# Refining a helical minibinder against a Microbacterium nuclease

The starting design was a 68-residue minibinder that laid two helices against a nuclease from Microbacterium.

Target sequence: MSRTISSTVHPIQRCMASANPAAWWDGLVSRVDGAEVSIVLLNGETVLVRVVGPTVDIAAGEPVGYHPVAELLSASAILTTARVA

Starting design: MSVEEFFEEILEELIENPDEYDKEEFERLLRRNGRNLKRHYKKQGDEKAAKKVDKGVDKVIKKLKKLN

Modelled complex:
């Protein structure tokens, strides 16, 4: 467990995601450029998000979820704050 | 969970743990996530739920400011 990661995900965000499970967007990472992560959603649309806080180990082709309400990126069992760029 | 139930849970957390959160950060995040939630309901055509989000955010912010 990393204390740095916990500082980037607020209890409000966790509550918001738990209360709104249908809002998750599912997809695959198409490109990573520093803190910017491009996601191809199941419907073929592309979303660009920017990770806020510590760099995370995310690779192209990796399955990913993005919660646009809570602004959470879920990848490789890591939950972090990310905002639509 | 309904919009009202969600904001009551947030309010309860705040009341039970008044010193655990930075108030400026809490307000900023609540307003930010609230705007996103309102947009989510508007996209679904649920204007009533979207208006309830506005009410819920205002209620929590009011309580947050009274906890001085």
């Amino acid at each position: 467990m990393s204390r740095t990661i916990s500082s980037t995900v607020h209890p409000i965000q966790r509550c918001m995601a738990s209360a709104n499970p249908a809002a998750w967007w599912d997809g695959l990472v198409s490109r990573v450029d520093g803190a910017e992560v491009s996601i191809v959603l199941l419907n073929g649309e592309t979303v660009l998000v920017r990770v806020v806080g510590p760099t995370v180990d995310i690779a192209a082709g990796e399955p990913v979820g993005y919660h646009p309400v809570a602004e959470l990126l879920s990848a490789s069992a890591i939950l972090t704050t990310a905002r639509v760029a | 969970m309904s919009v009202e139930e969600f904001f009551e849970e947030i309010l309860e957390e705040l009341i039970e743990n008044p010193d655990e959160y930075d108030k400026e950060e809490f307000e900023r995040l609540l307003r930010r996530n609230g705007r996103n939630l309102k947009r989510h309901y508007k996209k679904q055509g649920d204007e009533k739920a979207a208006k309830k989000v506005d009410k819920g955010v205002d209620k929590v912010i009011k309580k947050l400011k009274k906890l001085n």

On the binder's first helix, F6 rested against the target's C15, M16 and A19, and I10 also met C15. In the following loop, Y21 touched the target's H10 and P11. The second helix supplied most of the interface, running from the target's H10 and I12, past M16, to A23 and V69. Along it, R32 formed a salt bridge with the target's E71, while N33 and N36 hydrogen-bonded to the backbone of a target loop around V69.

All structures and binding effects here are predictions, and experiments might show otherwise. Each mutant was built from and compared with the best design up to that point, called the reference.

## 1. H40Y

H40, on the binder's second helix, lay against the target's A23 and V69. From the prediction, one would expect the H40Y mutant to bind more tightly than the starting design. Tyrosine touched the same residues, so no new partner explained the gain, though its larger ring may have covered these nonpolar side chains better. This mutant became the reference.

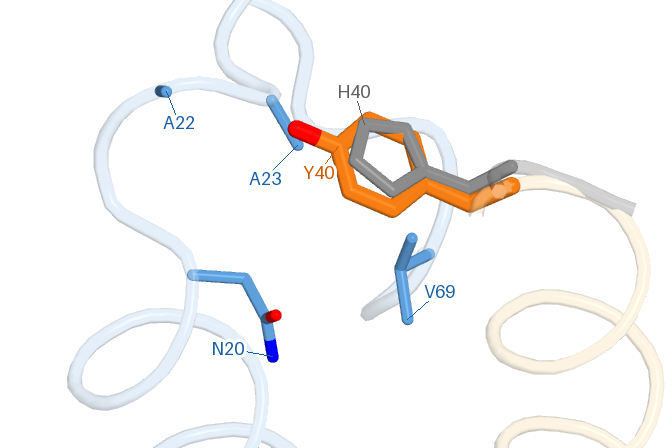
H40Y beside the target's N20, A22, A23 and V69, with the old side chain gray, the new one orange and target residues blue. These views use one predicted model apiece and draw its polar contacts as dashes; the text goes by what most predictions agree on, which may be fewer bonds.

## 2. R32F/Y40I

The binder's R32 paired with the target's E71 while lying against the like-charged R83, and Y40 covered the target's A23 and V69. In mutant R32F/Y40I, predicted binding was greatly diminished. The binder could not be placed reliably on the target, and this mutant alone could not show which change was responsible. Neither was kept.

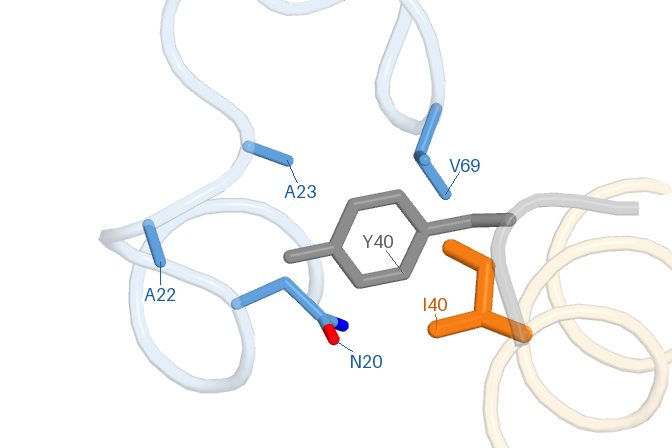
Y40I with the target's N20, A22, A23 and V69.

## 3. R32F

R32F was next made alone, replacing the arginine beside the target's E71 and R83 while retaining Y40. The computed result was a major setback, again without a dependable binding position. This change was therefore enough to account for the preceding loss, leaving the effect of Y40I unknown. The salt bridge probably mattered more than any repulsion from R83, and R32 stayed.

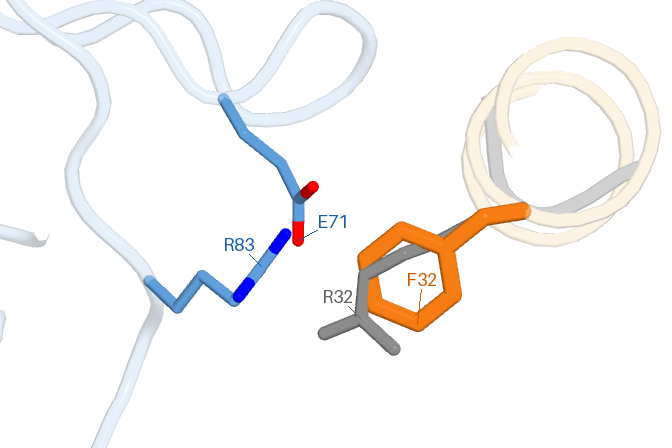
R32F beside the target's E71 and R83.

## 4. F26M

F26, on the binder's second helix, pressed against the target's H10 and I12. According to the prediction, the F26M mutant bound worse than the reference. Methionine reached both partners, but the binder's N33 lost touch with the target's I12 and A70. A rigid ring may have seated the helix better than a flexible chain could. F26 was retained.

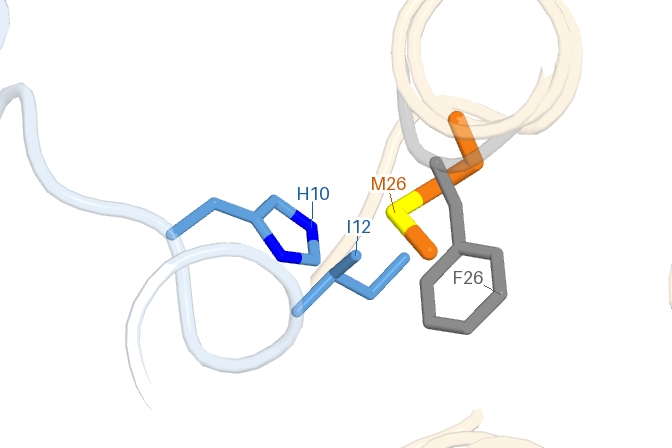
F26M with the target's H10 and I12.

## 5. F26Y/L37F

The binder's F26 met the target's H10 and I12, while L37, farther along the same helix, met the target's M16 and V69. With F26Y/L37F, modelled binding dropped sharply. Both new rings kept those partners and F37 also reached the target's N20, but the binder's N33 parted from the target's A70. The added hydroxyl, the extra bulk at position 37, or both may have disturbed the fit. The pair was discarded.

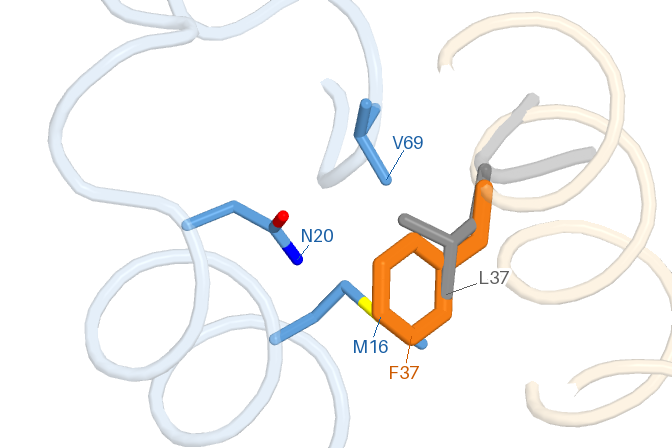
L37F among the target's M16, N20 and V69.

## 6. L37G

L37G removed the binder side chain that lay against the target's M16 and V69. The predicted verdict was strongly unfavorable. Glycine only grazed V69 and no longer reached M16. It probably left a gap in the hydrophobic interface, and its flexible backbone may also have weakened the helix. Leucine remained.

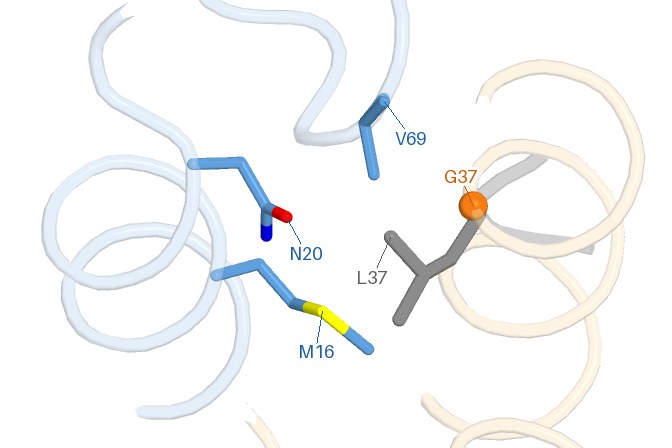
L37G with the target's M16, N20 and V69.

## 7. L30E/N36I

In the reference, the binder's L30 touched the target's I12, and N36 lay against the target's V69 and hydrogen-bonded to its backbone. One would expect the L30E/N36I mutant, as modelled, to bind far more weakly. No trustworthy arrangement of the complex emerged. A charge beside nonpolar I12 and the loss of a hydrogen-bonding amide were both plausible causes, but they could not be separated. Neither change was carried forward.

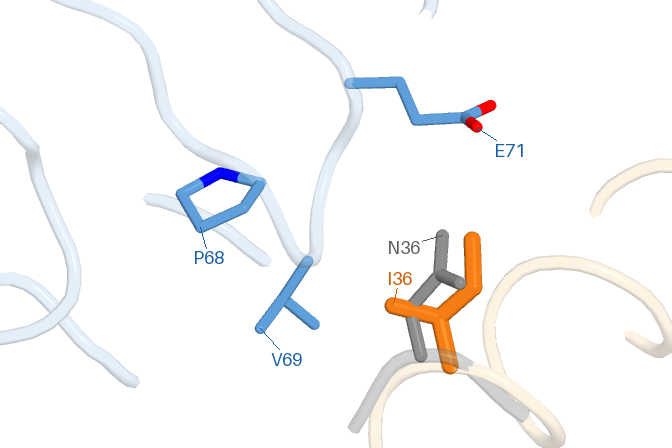
N36I near the target's P68, V69 and E71.

## 8. N36M

Here only the binder's N36 was replaced, removing the amide that bonded to the backbone of the target's V69. In mutant N36M, computed binding was diminished. Methionine lay against the target's V69 and E71 without making the hydrogen bond, and the binder's N33 lost contact with the target's I12 and A70. Nonpolar contact apparently did not make up for a polar anchor, and the reference stood.

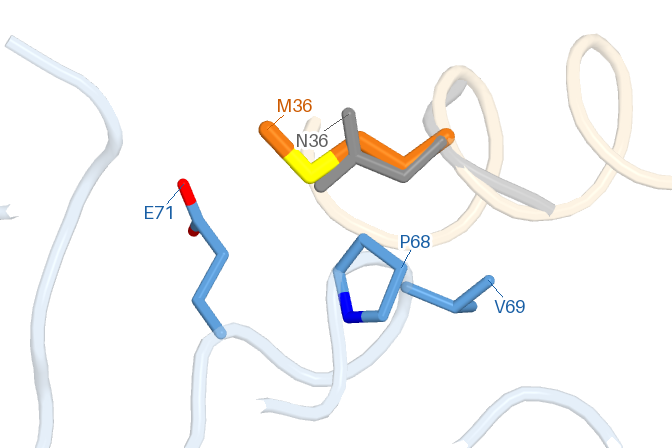
N36M beside the target's P68, V69 and E71.

## 9. N36F

N36F put an aromatic ring in place of the same amide next to the target's V69. In the prediction this was a large setback, and the binder's position became uncertain. Like methionine, phenylalanine could not supply the backbone hydrogen bond, and its rigid bulk was probably harder to accommodate. N36 was kept.

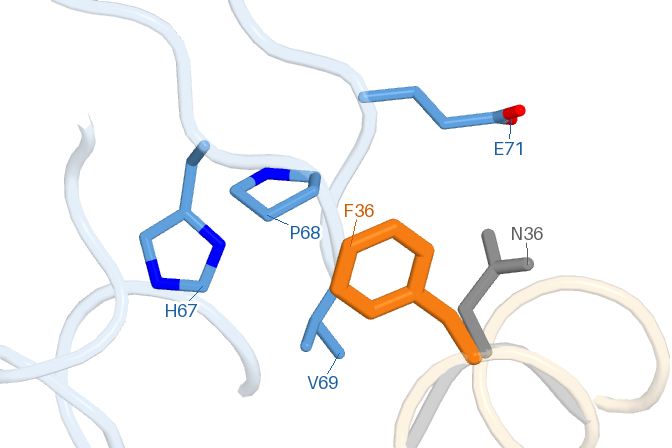
N36F laid onto the earlier design's pose, with the target's H67, P68, V69 and E71.

## 10. N33I

N33, on the binder's second helix, sat among the target's I12, M16 and A70 and hydrogen-bonded to the backbone of V69. According to the prediction, the N33I mutant bound better than the reference. Isoleucine gave up the hydrogen bond but nestled against all of these residues. Elsewhere, the binder's I10 reached the target's I12, Y40 reached the target's N20, and N36 gained a hydrogen bond to the target's E71.

In such nonpolar surroundings, burying a hydrocarbon side chain was probably worth more than the bond made by an amide, which must shed water to enter. The reference now carried N33I/H40Y.

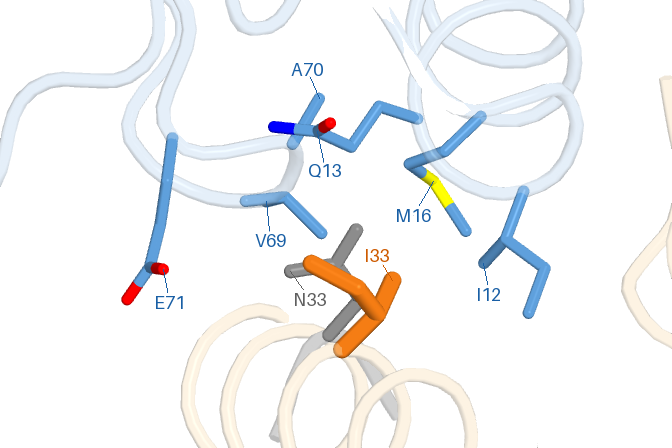
N33I among the target's I12, M16, V69 and A70.

## 11. N36F

N36F was made again in the new reference, where the binder's N36 hydrogen-bonded to both the target's V69 backbone and E71. Predicted binding fell steeply, and once more the complex could not be modelled with confidence. Having I33 nearby did not rescue the ring, which suggested that this site still called for a small polar group. The change was dropped.

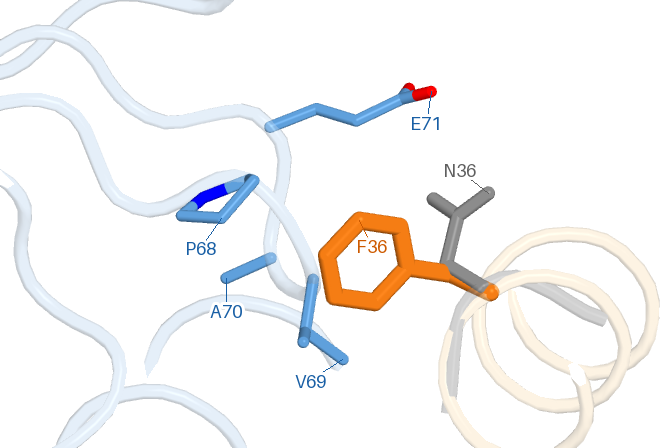
N36F superimposed on the earlier design's pose, beside the target's P68, V69, A70 and E71.

## 12. E9M

E9, on the binder's first helix, touched the target's C15 in the reference. For E9M, the computed verdict was neutral. Methionine met C15 and nothing new, suggesting that neither charge nor added hydrophobicity counted for much here. The reference kept E9.

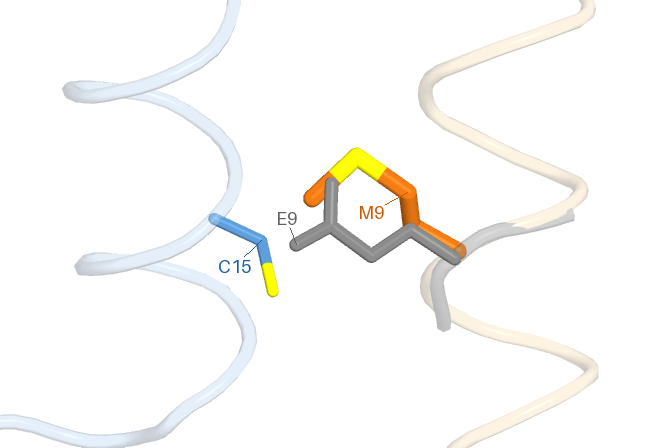
E9M next to the target's C15.

## 13. I10F

The binder's I10 rested on the target's I12 and C15. One would expect the I10F mutant, on the prediction, to bind about as tightly as the reference. Phenylalanine kept both partners. The binder's F6 and F7 gained contact with the target's I12, as did E25 with the target's H10, but the binder's E9 left C15, and E13 and Y21 left the target's P11. These gains and losses may have cancelled, and I10 stayed.

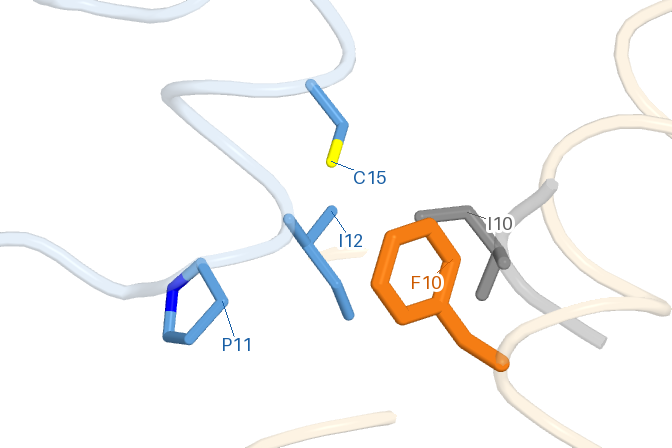
I10F with the target's P11, I12 and C15.

## 14. Y40M

The binder's Y40 now covered the target's N20, A23 and V69. In mutant Y40M, predicted binding was roughly preserved. Methionine touched only V69, while the binder's M1 gained the target's N20 and F6 lost the target's A19. The contacts did not explain why this reduced coverage cost so little, but a ring appeared not to be essential. Y40 was retained.

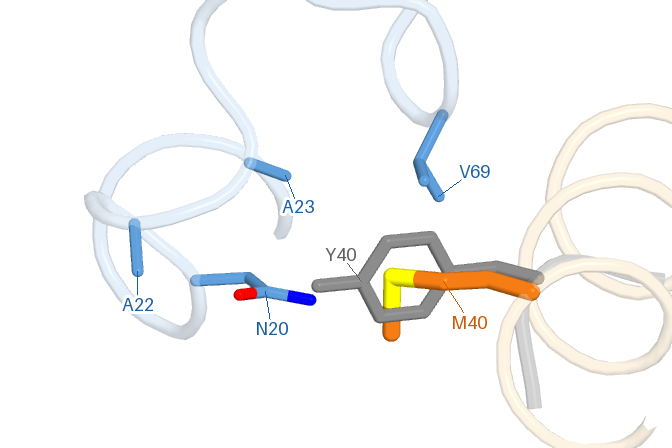
Y40M near the target's N20, A22, A23 and V69.

## 15. L29I

L29, on the binder's second helix, leaned on the target's H10 and I12. L29I was computed to be an essentially neutral change. Isoleucine met the same residues, so the site seemed to tolerate different branching in a nonpolar side chain of equal size. The reference was unchanged.

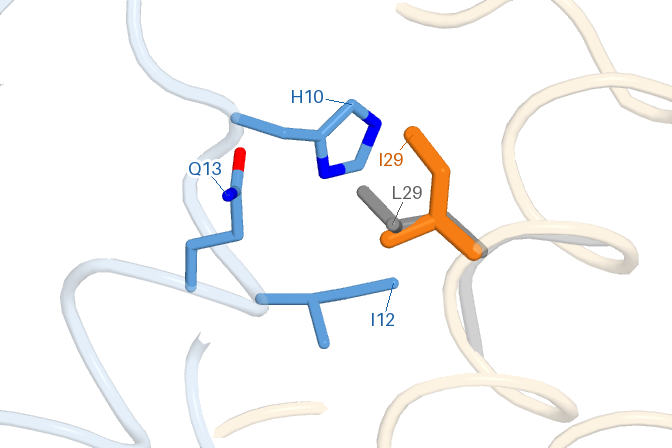
L29I beside the target's H10, I12 and Q13.

## 16. F6L/I33L

The binder's F6 lay on the target's C15, M16 and A19, and I33 sat among the target's I12, M16, V69 and A70. According to the prediction, the F6L/I33L mutant bound better than the reference. L6 kept the old ring's partners, while L33 released V69 and added the target's Q13 and E71. The binder's F7 also met M16, its E13 formed a salt bridge with the target's R14, and its N36 bonded to the target's P68 backbone, although Y40 lost the target's N20.

The leucines may have let both helices settle more favorably, but neither was tested alone, so neither could be given the credit. Both were kept.

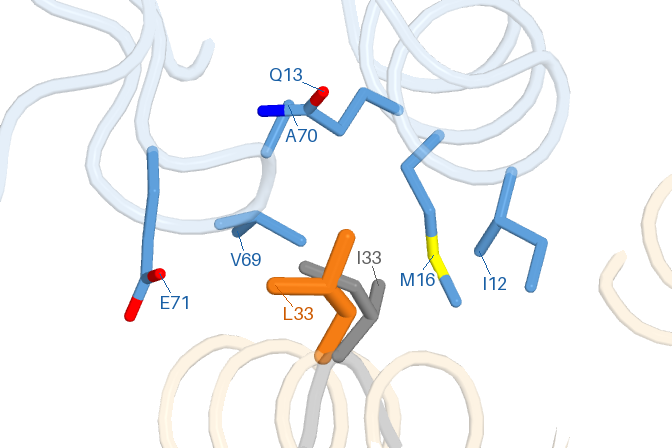
I33L among the target's I12, Q13, M16, V69, A70 and E71.

## The resulting design and the target's preferences

The best design overall was F6L/N33L/H40Y relative to the start. It was predicted to bind far better than the starting design, with a confidently modelled interface.

Final design: MSVEELFEEILEELIENPDEYDKEEFERLLRRLGRNLKRYYKKQGDEKAAKKVDKGVDKVIKKLKKLN

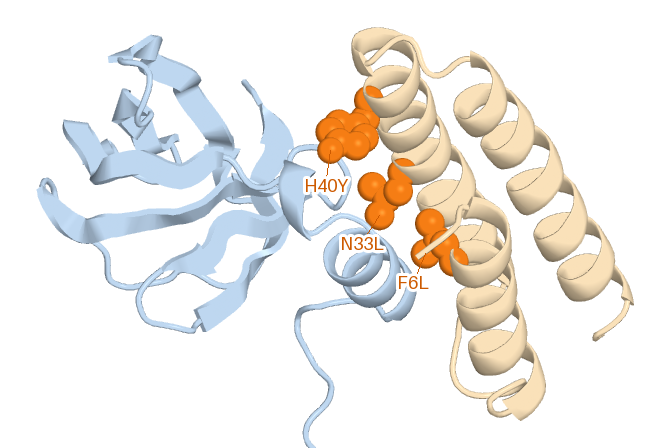
The final complex, with the target pale blue, the binder pale orange and the side chains that differ from the start as orange spheres.

The predictions favored a hydrophobic center over the target's I12, M16, V69 and A70. This meant isoleucine or leucine at binder position 33, the latter tested only alongside L6, and leucine at 37. At position 40, tyrosine was preferred to histidine, and methionine served about as well. Against the target's H10 and I12, position 26 favored phenylalanine over methionine, while 29 accepted leucine or isoleucine. The first helix covered the target's C15 with nonpolar side chains at 6 and 10, and tolerated the changes tried at 9 and 10.

Beside this center, the predictions favored polar anchors: arginine at binder position 32 for the target's E71, and asparagine at 36 for the target's loop backbone. They argued against hydrophobic replacements for either anchor and against glycine at 37, while F26Y, L37F and L30E were suspect only as members of pairs. The two starting asparagines made the broader point: both bonded to the same loop, yet the predictions favored replacing only N33, the one surrounded by nonpolar side chains.